The target is a (2Fe-2S)-binding protein from the Terrabacteria group.

Target sequence: MATIIAEGKTFEAADGTRLVNAIEDAGIDILHRCGGNARCTTCRVTFNSGEPTSFHPREKAKLESSDNVGNFRLSCHILCEGTMDVNVRQTMAGTGLDDPGSRPSDEIPADD

Starting nanobody, numbered sequentially along the chain: EVQLVESGGGLVQAGGSLRLSCVASGIIIGDGLIAWYRQPPGNERDWVATIVEKKMRYADSVKGRFTVSRDNAKNTLYLQMNSLEPEDTATYYCWDGDDDIWGQGTLVTVSS

In silico complex, binder last:
């Protein structure tokens, strides 16, 4: 079990759960407009602690192409582990949206 | 080089109108998440309006007075501002929410 702290809430998720899905299941209105495929950055988070040192290749490529390496991480390509204390950077409330995008799949999609 | 460039700001009397433009280069804004924010002097940046696909959303303070639209042939976002009030005085920013790209801003000053 991983412990996630986000938006003033503390909740648990099974190890290997996509971080974006754990946050949404906790009732936080995080965006994931592309559906968890690292084709957008709306699932962006920053870490107070517990940031993984590695990047999924799709996450890294998207952060590089948008000049965002070091600015935030993509929660759709981070798996829950240990204790992760994060700030959610984009929400429905903050953008006036009423739909966060398609629910990301339970697993990070396989590489092509 | 991805850029958003706002224009159309200026000085206008209360009750007047302005139309702001945001021209994108290096990206296609298409049906993506694009929004207007504004920063009043000495204050934090506030959300104004969002367009994603064909949906438009507005902050309560501007509903009925402001209209957001986009022209994909020109890769341009517009904000039509009518019935301007002194409280609308701010620097207006265009934001691409999918890639977290901000324009430089355009100043709108509404005199009483």
């Amino acid at each position: 079990m991983a412990t996630i702290i986000a938006e003033g809430k503390t909740f648990e998720a099974a190890d290997g759960t996509r971080l974006v899905n754990a946050i949404e299941d906790a009732g936080i209105d995080i965006l994931h407009r592309c559906g968890g495929n690292a084709r957008c950055t709306t699932c962006r988070v920053t870490f107070n602690s517990g940031e993984p040192t590695s990047f999924h290749p799709r996450e890294k490529a998207k952060l590089e192409s948008s000049d965002n390496v070091g600015n935030f991480r993509l929660s759709c390509h981070i798996l829950c582990e240990g204790t992760m204390d994060v700030n959610v950077r984009q929400t429905m409330a903050g953008t006036g949206l009423d739909d966060p995008g398609s629910r990301p799949s339970d697993e990070i999609p396989a590489d092509d | 080089e991805v850029q958003l460039v706002e224009s159309g700001g200026g000085l206008v009397q209360a009750g007047g109108s302005l139309r702001l433009s945001c021209v994108a280069s290096g990206i296609i804004i298409g049906d993506g998440l694009i929004a207007w924010y504004r920063q009043p002097p000495g204050n934090e940046r506030d959300w104004v309006a969002t367009i994603v696909e064909k949906k438009m959303r507005y902050a309560d303070s501007v509903k009925g007075r402001f209209t957001v639209s986009r022209d994909n042939a020109k890769n341009t976002l517009y904000l039509q501002m009518n019935s301007l009030e002194p409280e609308d005085t701010a620097t207006y920013y265009c934001w691409d929410g999918d890639d977290d790209i901000w324009g430089q801003g355009t100043l709108v000053t509404v005199s009483s």

Nothing here was measured: every structure and every effect on binding is a computed prediction.

The first variant combines R57K in CDR2 with G97Q in CDR3, and it scores far below the starting design. In that design, binder R57 lies against target G96 and forms a salt bridge with target D98, while the backbone of binder G97 hydrogen-bonds to target R44. The variant cannot be placed reliably on the target. Lysine preserves the charge, so the added bulk at 97 is a plausible cause, though neither mutation is isolated.

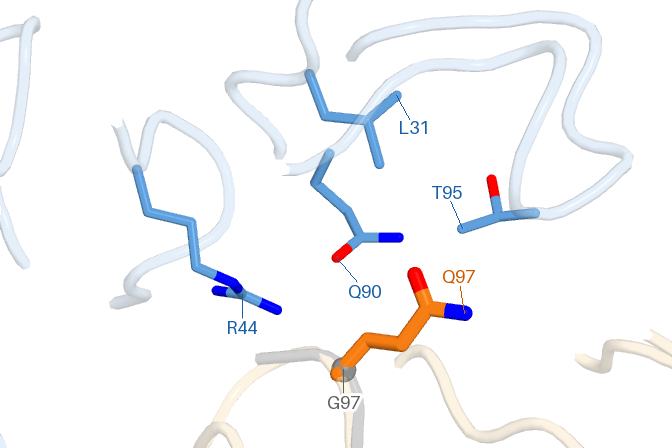
G97Q near target L31, R44, Q90 and T95, with the variant laid onto the earlier pose, the old side chain gray, the new one orange and target residues blue. Dashes in these pictures mark polar contacts in a single prediction; the text follows the consensus of the predictions, so the two can differ.

With G32A, T50A, V52T and D100H, predicted binding is reduced. Alanine removes the hydroxyl of binder T50, which hydrogen-bonds to the backbone of target T95. Binder V52 had rested against target R33 and L97, and D100 against target R44 and F72, while G32 only grazed the target. No dependable pose emerges, so the loss cannot be apportioned.

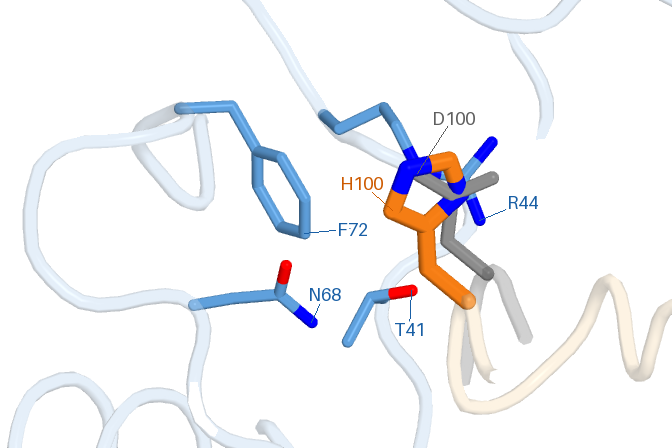
D100H with target T41, R44, N68 and F72.

For G32S, T50H, D99R and D100Q, the predicted effect is strongly negative. Binder D99 forms a salt bridge with target K62, and its backbone hydrogen-bonds to target N68. Arginine would set one positive charge against another, while glutamine at 100 removes an acid beside target R44. The binding geometry is uncertain, but CDR3 may have lost its electrostatic match.

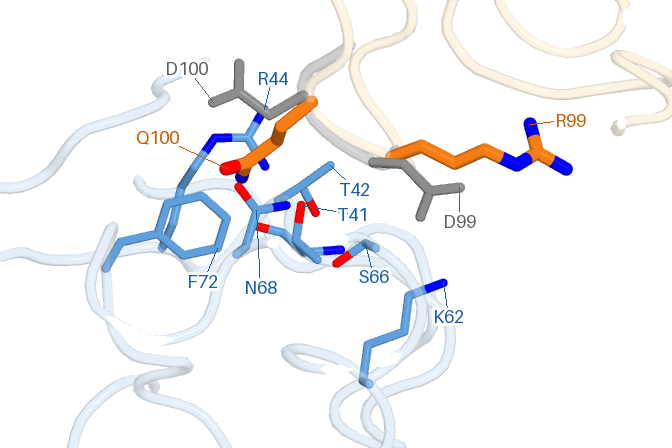
D99R and D100Q, laid onto the earlier pose, near target T41, R44, K62 and N68.

Predicted affinity falls sharply when the binder takes D98R and D99S. Binder D98 pairs with target R33, sits against target C40 and hydrogen-bonds to target T41 through its backbone. The mutations reverse its charge and remove the carboxylate that meets target K62. Losing both salt bridges could explain why no convincing complex is found.

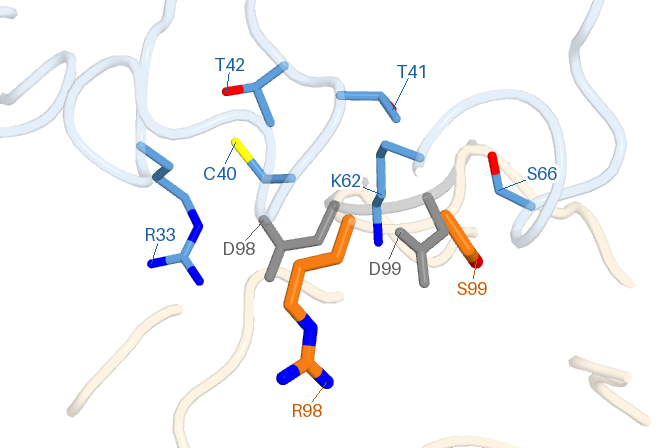
D98R and D99S, laid onto the earlier pose, near target R33, C40, T41 and K62.

The combination L33I, R57S, D98N and D100N is predicted to impair binding severely. Binder L33, in CDR1, nestles against target R33 and L97, and isoleucine changes its shape while remaining hydrophobic. The other mutations all remove charges, including the partners of target D98 and R33. Without a trustworthy pose, their shares are unknown.

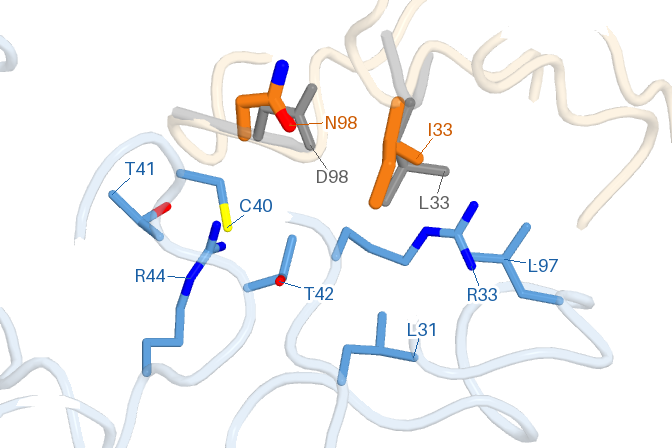
D98N and L33I with target R33, C40, T41 and L97.

D98G, alone, scores far below the current lead, which is still the starting design. Glycine can make backbone hydrogen bonds, but it has no carboxylate for target R33 and no side chain to lay against target C40. It may also loosen the loop. The pose becomes unreliable, suggesting that this one binder aspartate anchors CDR3.

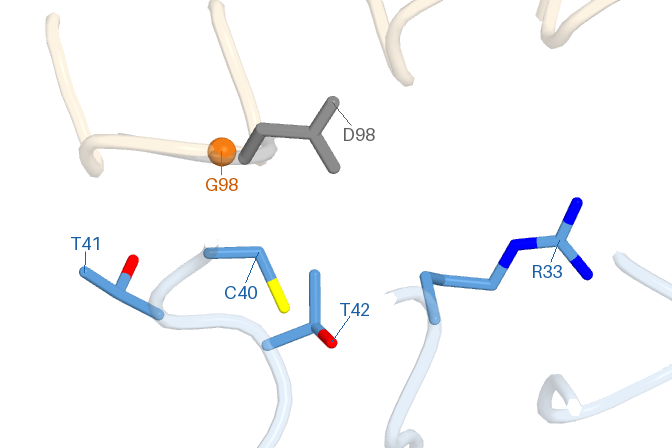
D98G with target R33, C40, T41 and T42.

Pairing L33N with R57H has a negative predicted effect. The nanobody adopts a different pose, in which its N33 hydrogen-bonds to target T41, S66 and N68, and its H57 to target N71. These bonds apparently do not make up for the original arrangement, with leucine against target R33 and L97 and arginine paired with target D98.

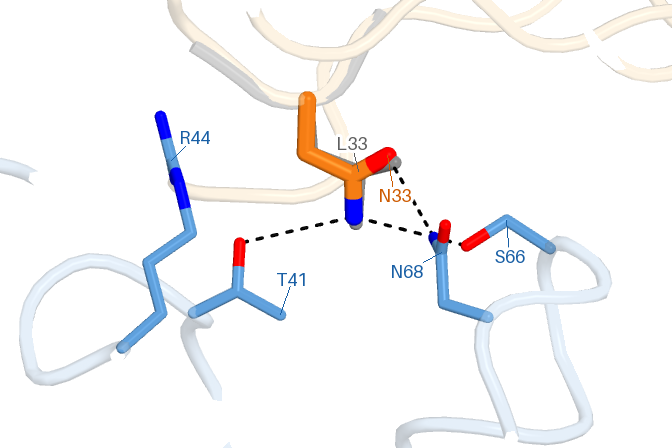
L33N near target T41, R44, S66 and N68, with the old binder laid onto the new pose.

Predicted binding is greatly reduced by D31E, L33W, T50W and D98Q. Binder D31 only brushes target R33, but tryptophans now replace the leucine beside target L97 and the threonine bonded to target T95. Glutamine at 98 cannot form a salt bridge. Both crowding and lost charge are plausible, and the pose is too uncertain to distinguish them.

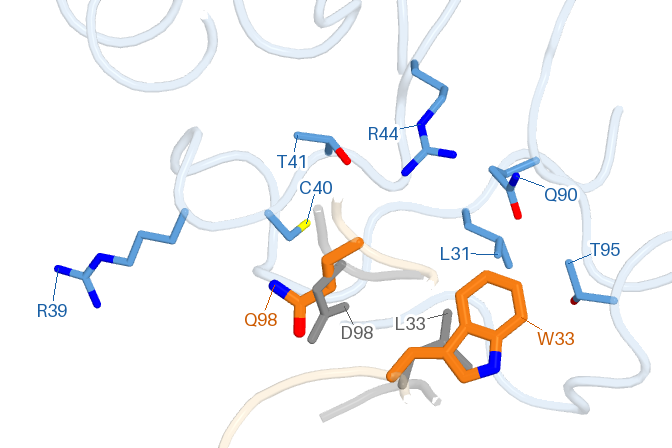
D98Q and L33W with target L31, C40, T41 and R44.

A variant with T50Q, E53Y, W95Q and D98H also scores far below the current lead. Binder W95, in CDR3, presents a broad ring to target Q90 and T95, a surface glutamine cannot match. Binder E53 has only a marginal contact, but the hydroxyl at 50 and the acid at 98 are lost too. No clear binding mode results.

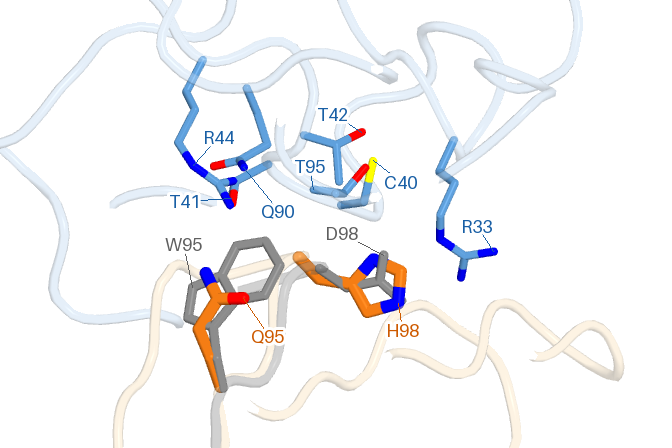
D98H and W95Q, laid onto the earlier pose, near target R33, T41, Q90 and T95.

With the single mutation G97A, predicted affinity falls steeply. Adding just a methyl group leaves the nanobody without a well-defined pose. Binder G97 bonds to target R44 through its backbone, so the site may have no room for a side chain, or may need a backbone conformation that favors glycine. Either reading also fits the earlier G97Q variant.

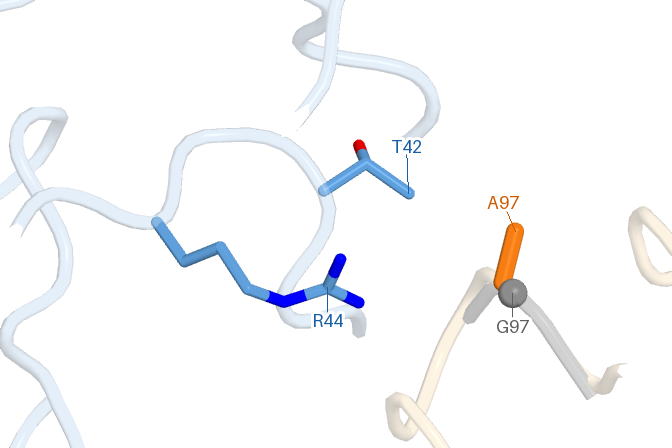
G97A with target T42 and R44.

Together, G32Y, R57Y, G97E and D98N are predicted to impair binding heavily. The variant gives up both the glycine that bonds to target R44 and the aspartate that pairs with target R33, and it cannot be placed with confidence. Since replacing either alone is costly, the result says little about the tyrosines.

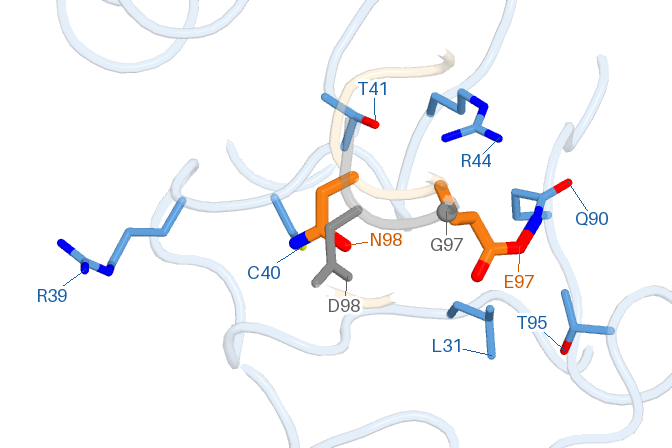
D98N and G97E with target C40, T41, R44 and Q90.

The predicted effect of L33F, V52K, D98S and D100K is strongly negative. Relative to the lead's pose, the new lysines would sit beside target R33 and R44, just as serine removes the acid at binder position 98. Phenylalanine adds bulk near target L97. Charge repulsion is a reasonable inference, though no reliable structure supports it.

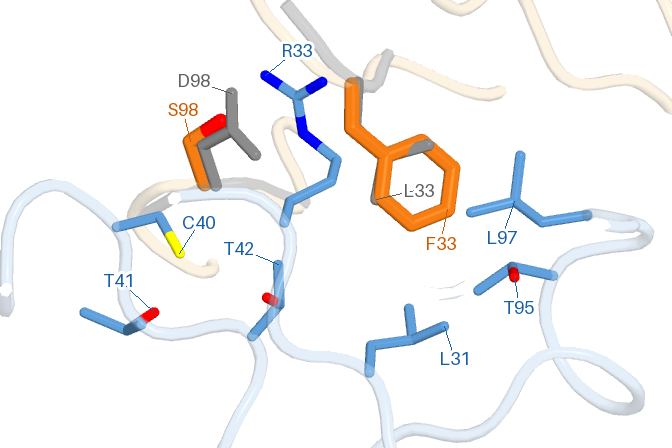
D98S and L33F, laid onto the earlier pose, near target R33, C40, T41 and L97.

R57Y, by itself, scores above the current lead. Tyrosine trades the salt bridge to target D98 for a hydrogen bond, and it lies along target G96, L97 and D98, where arginine lay only against G96. Binder V52 loses its contact with target L97, but the ring's wider coverage of this loop seems to outweigh that. The variant becomes the current lead.

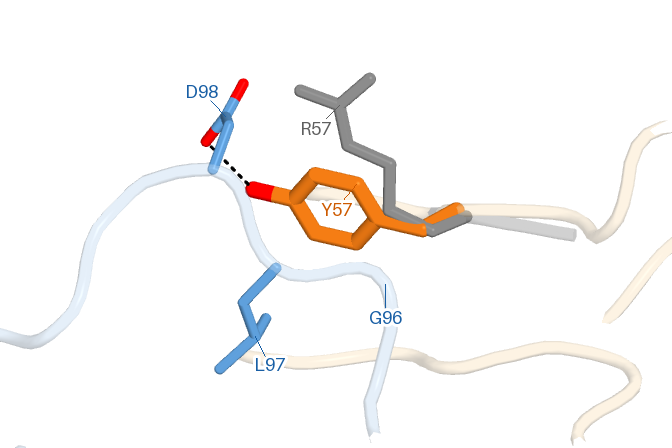
R57Y with target G96, L97 and D98.

When L33W and D99W are added to this lead, predicted affinity drops sharply. Tryptophan at 99 cannot form the salt bridge with target K62, and at 33 it may be too large for the space beside target R33 and L97. The pose is unresolved. The gain from an aromatic ring at binder position 57 does not carry over to this pair.

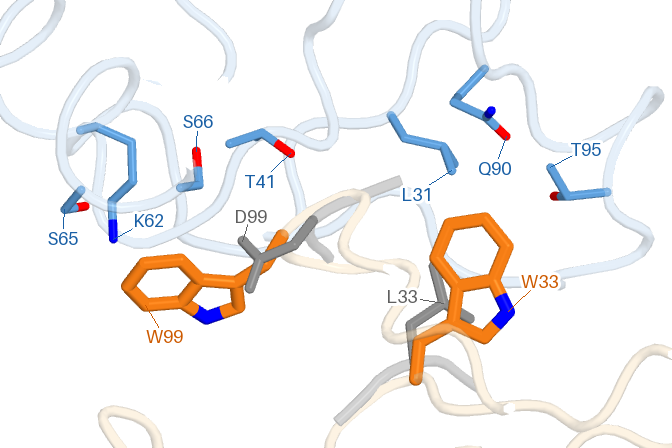
L33W and D99W with target L31, T41, K62 and S66.

With I34M and V52D, predicted binding is improved. Binder D52 keeps valine's contact with target R33, adds a salt bridge to it and regains contact with target L97. Nearby, the backbone of binder D31 now hydrogen-bonds to target R33, and binder D98 presses against the same arginine. Binder residue 34 makes no lasting contact before or after, so D52 is the likelier source, although it is not isolated. Both mutations are carried forward.

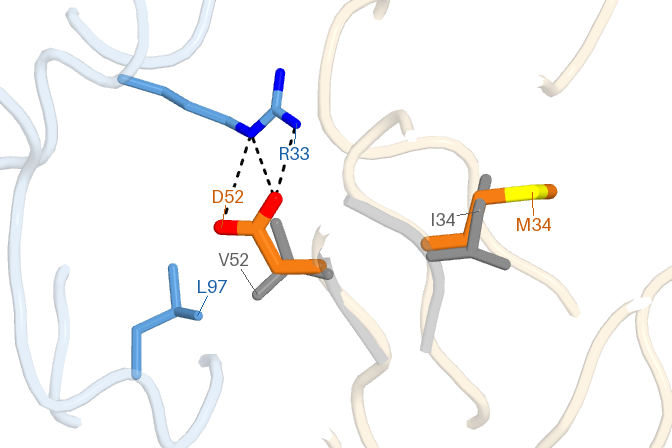
V52D and I34M with target R33 and L97.

Predicted affinity rises with G32V, D52L, E53D and K54D. Binder L52 still meets target R33 and L97 but gives up the salt bridge, and binder D98 no longer presses against R33. The new residues at 32, 53 and 54 have no persistent target contacts, so the contacts do not explain the gain. Leucine may suit its hydrophobic neighbor, or the other mutations may act through loop shape or overall charge. This variant becomes the current lead.

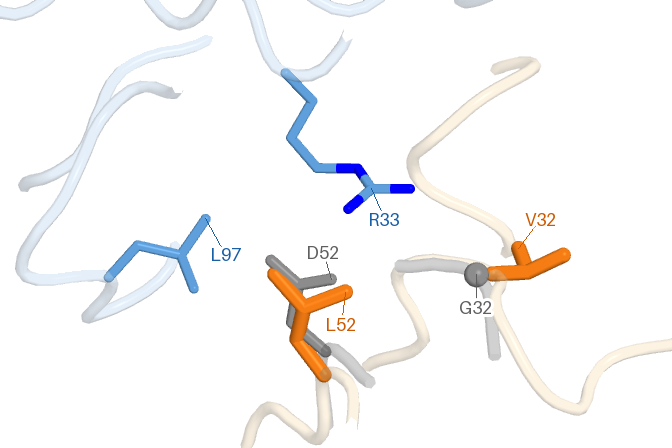
D52L and G32V with target R33 and L97.

The variant I28F, G30Y, V32N and D99N scores below the current lead. None of the mutated CDR1 positions holds a stable contact before or after. Binder N99 lies against target S66 and bonds to target N68 as aspartate does in the lead, but the salt bridge to target K62 becomes a neutral hydrogen bond. That change may account for the loss, though an indirect CDR1 effect remains possible.

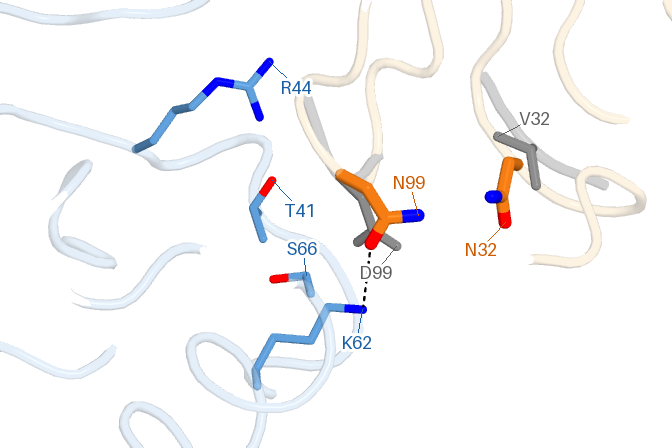
D99N and V32N with target T41, R44, K62 and S66.

For L33Y, T50G, L52Q and W95D, predicted binding is greatly reduced. The mutations replace both binder leucines that meet target R33 and L97, remove the hydroxyl bonded to target T95, and put a small acid in place of the ring against target Q90 and T95. No credible pose remains, perhaps because so much of the nonpolar surface changes at once.

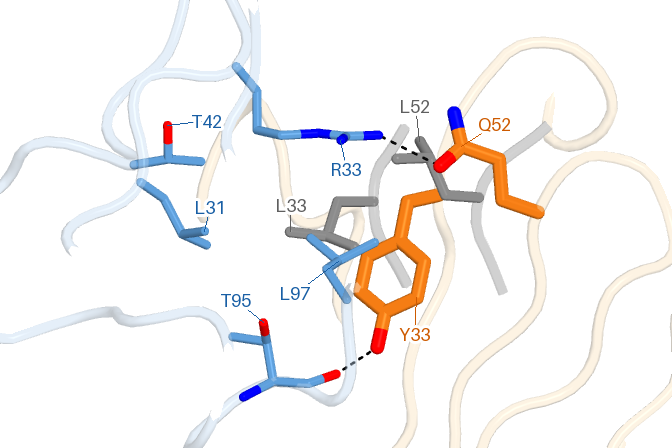
L33Y and L52Q with target L31, R33, T95 and L97.

D99K, alone, has a strongly negative predicted effect. It places a positive charge where binder D99 paired with target K62, and the pose becomes uncertain. Arginine, serine, tryptophan and asparagine at this position all appeared in lower-scoring variants, and this isolated mutation supports the inference that the negative charge matters.

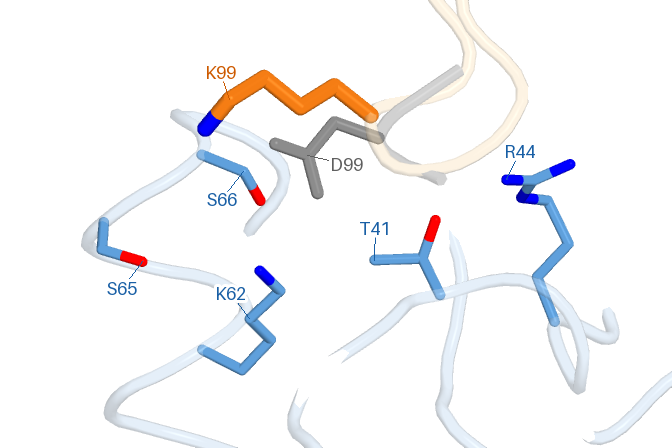
D99K with target T41, R44, K62, S65 and S66.

The best design overall carries G32V, I34M, V52L, E53D, K54D and R57Y. It scores far above the starting design, and its interface is predicted with confidence.

Final sequence: EVQLVESGGGLVQAGGSLRLSCVASGIIIGDVLMAWYRQPPGNERDWVATILDDKMYYADSVKGRFTVSRDNAKNTLYLQMNSLEPEDTATYYCWDGDDDIWGQGTLVTVSS

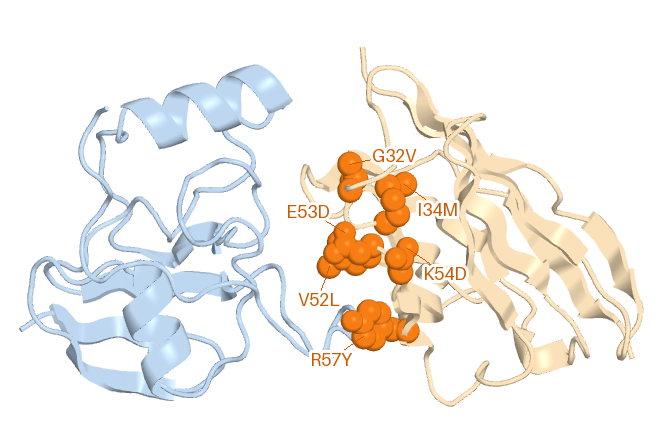
The final complex, with the target pale blue, the binder pale orange and the side chains that differ from the start as orange spheres.

Against this target, the predictions favor an acidic CDR3 that meets basic side chains. Binder D98 pairs with target R33, D99 pairs with target K62, and D100 lies beside target R44 and F72. Just before them, binder position 97 favors glycine, whose backbone bonds to target R44. Single mutations support the roles of 97, 98 and 99, whereas 100 was only changed in combination.

The target loop from G94 to D98 favors nonpolar surface together with hydrogen bonds. Tyrosine at binder position 57 is the one isolated predicted gain. Binder L33 and L52 meet target R33 and L97, although 52 also accepts aspartate. Binder W95 covers target Q90 and T95, while T50 and the framework residues Y37 and W47, the last two never varied, bond to the loop's backbone.

The predictions argue against adding a side chain at binder position 97, removing the acids at 98 and 99, and placing positive charge opposite target R33, R44 or K62. Replacing binder L33, T50 or W95 also looks unfavorable, though that evidence comes only from combined mutations.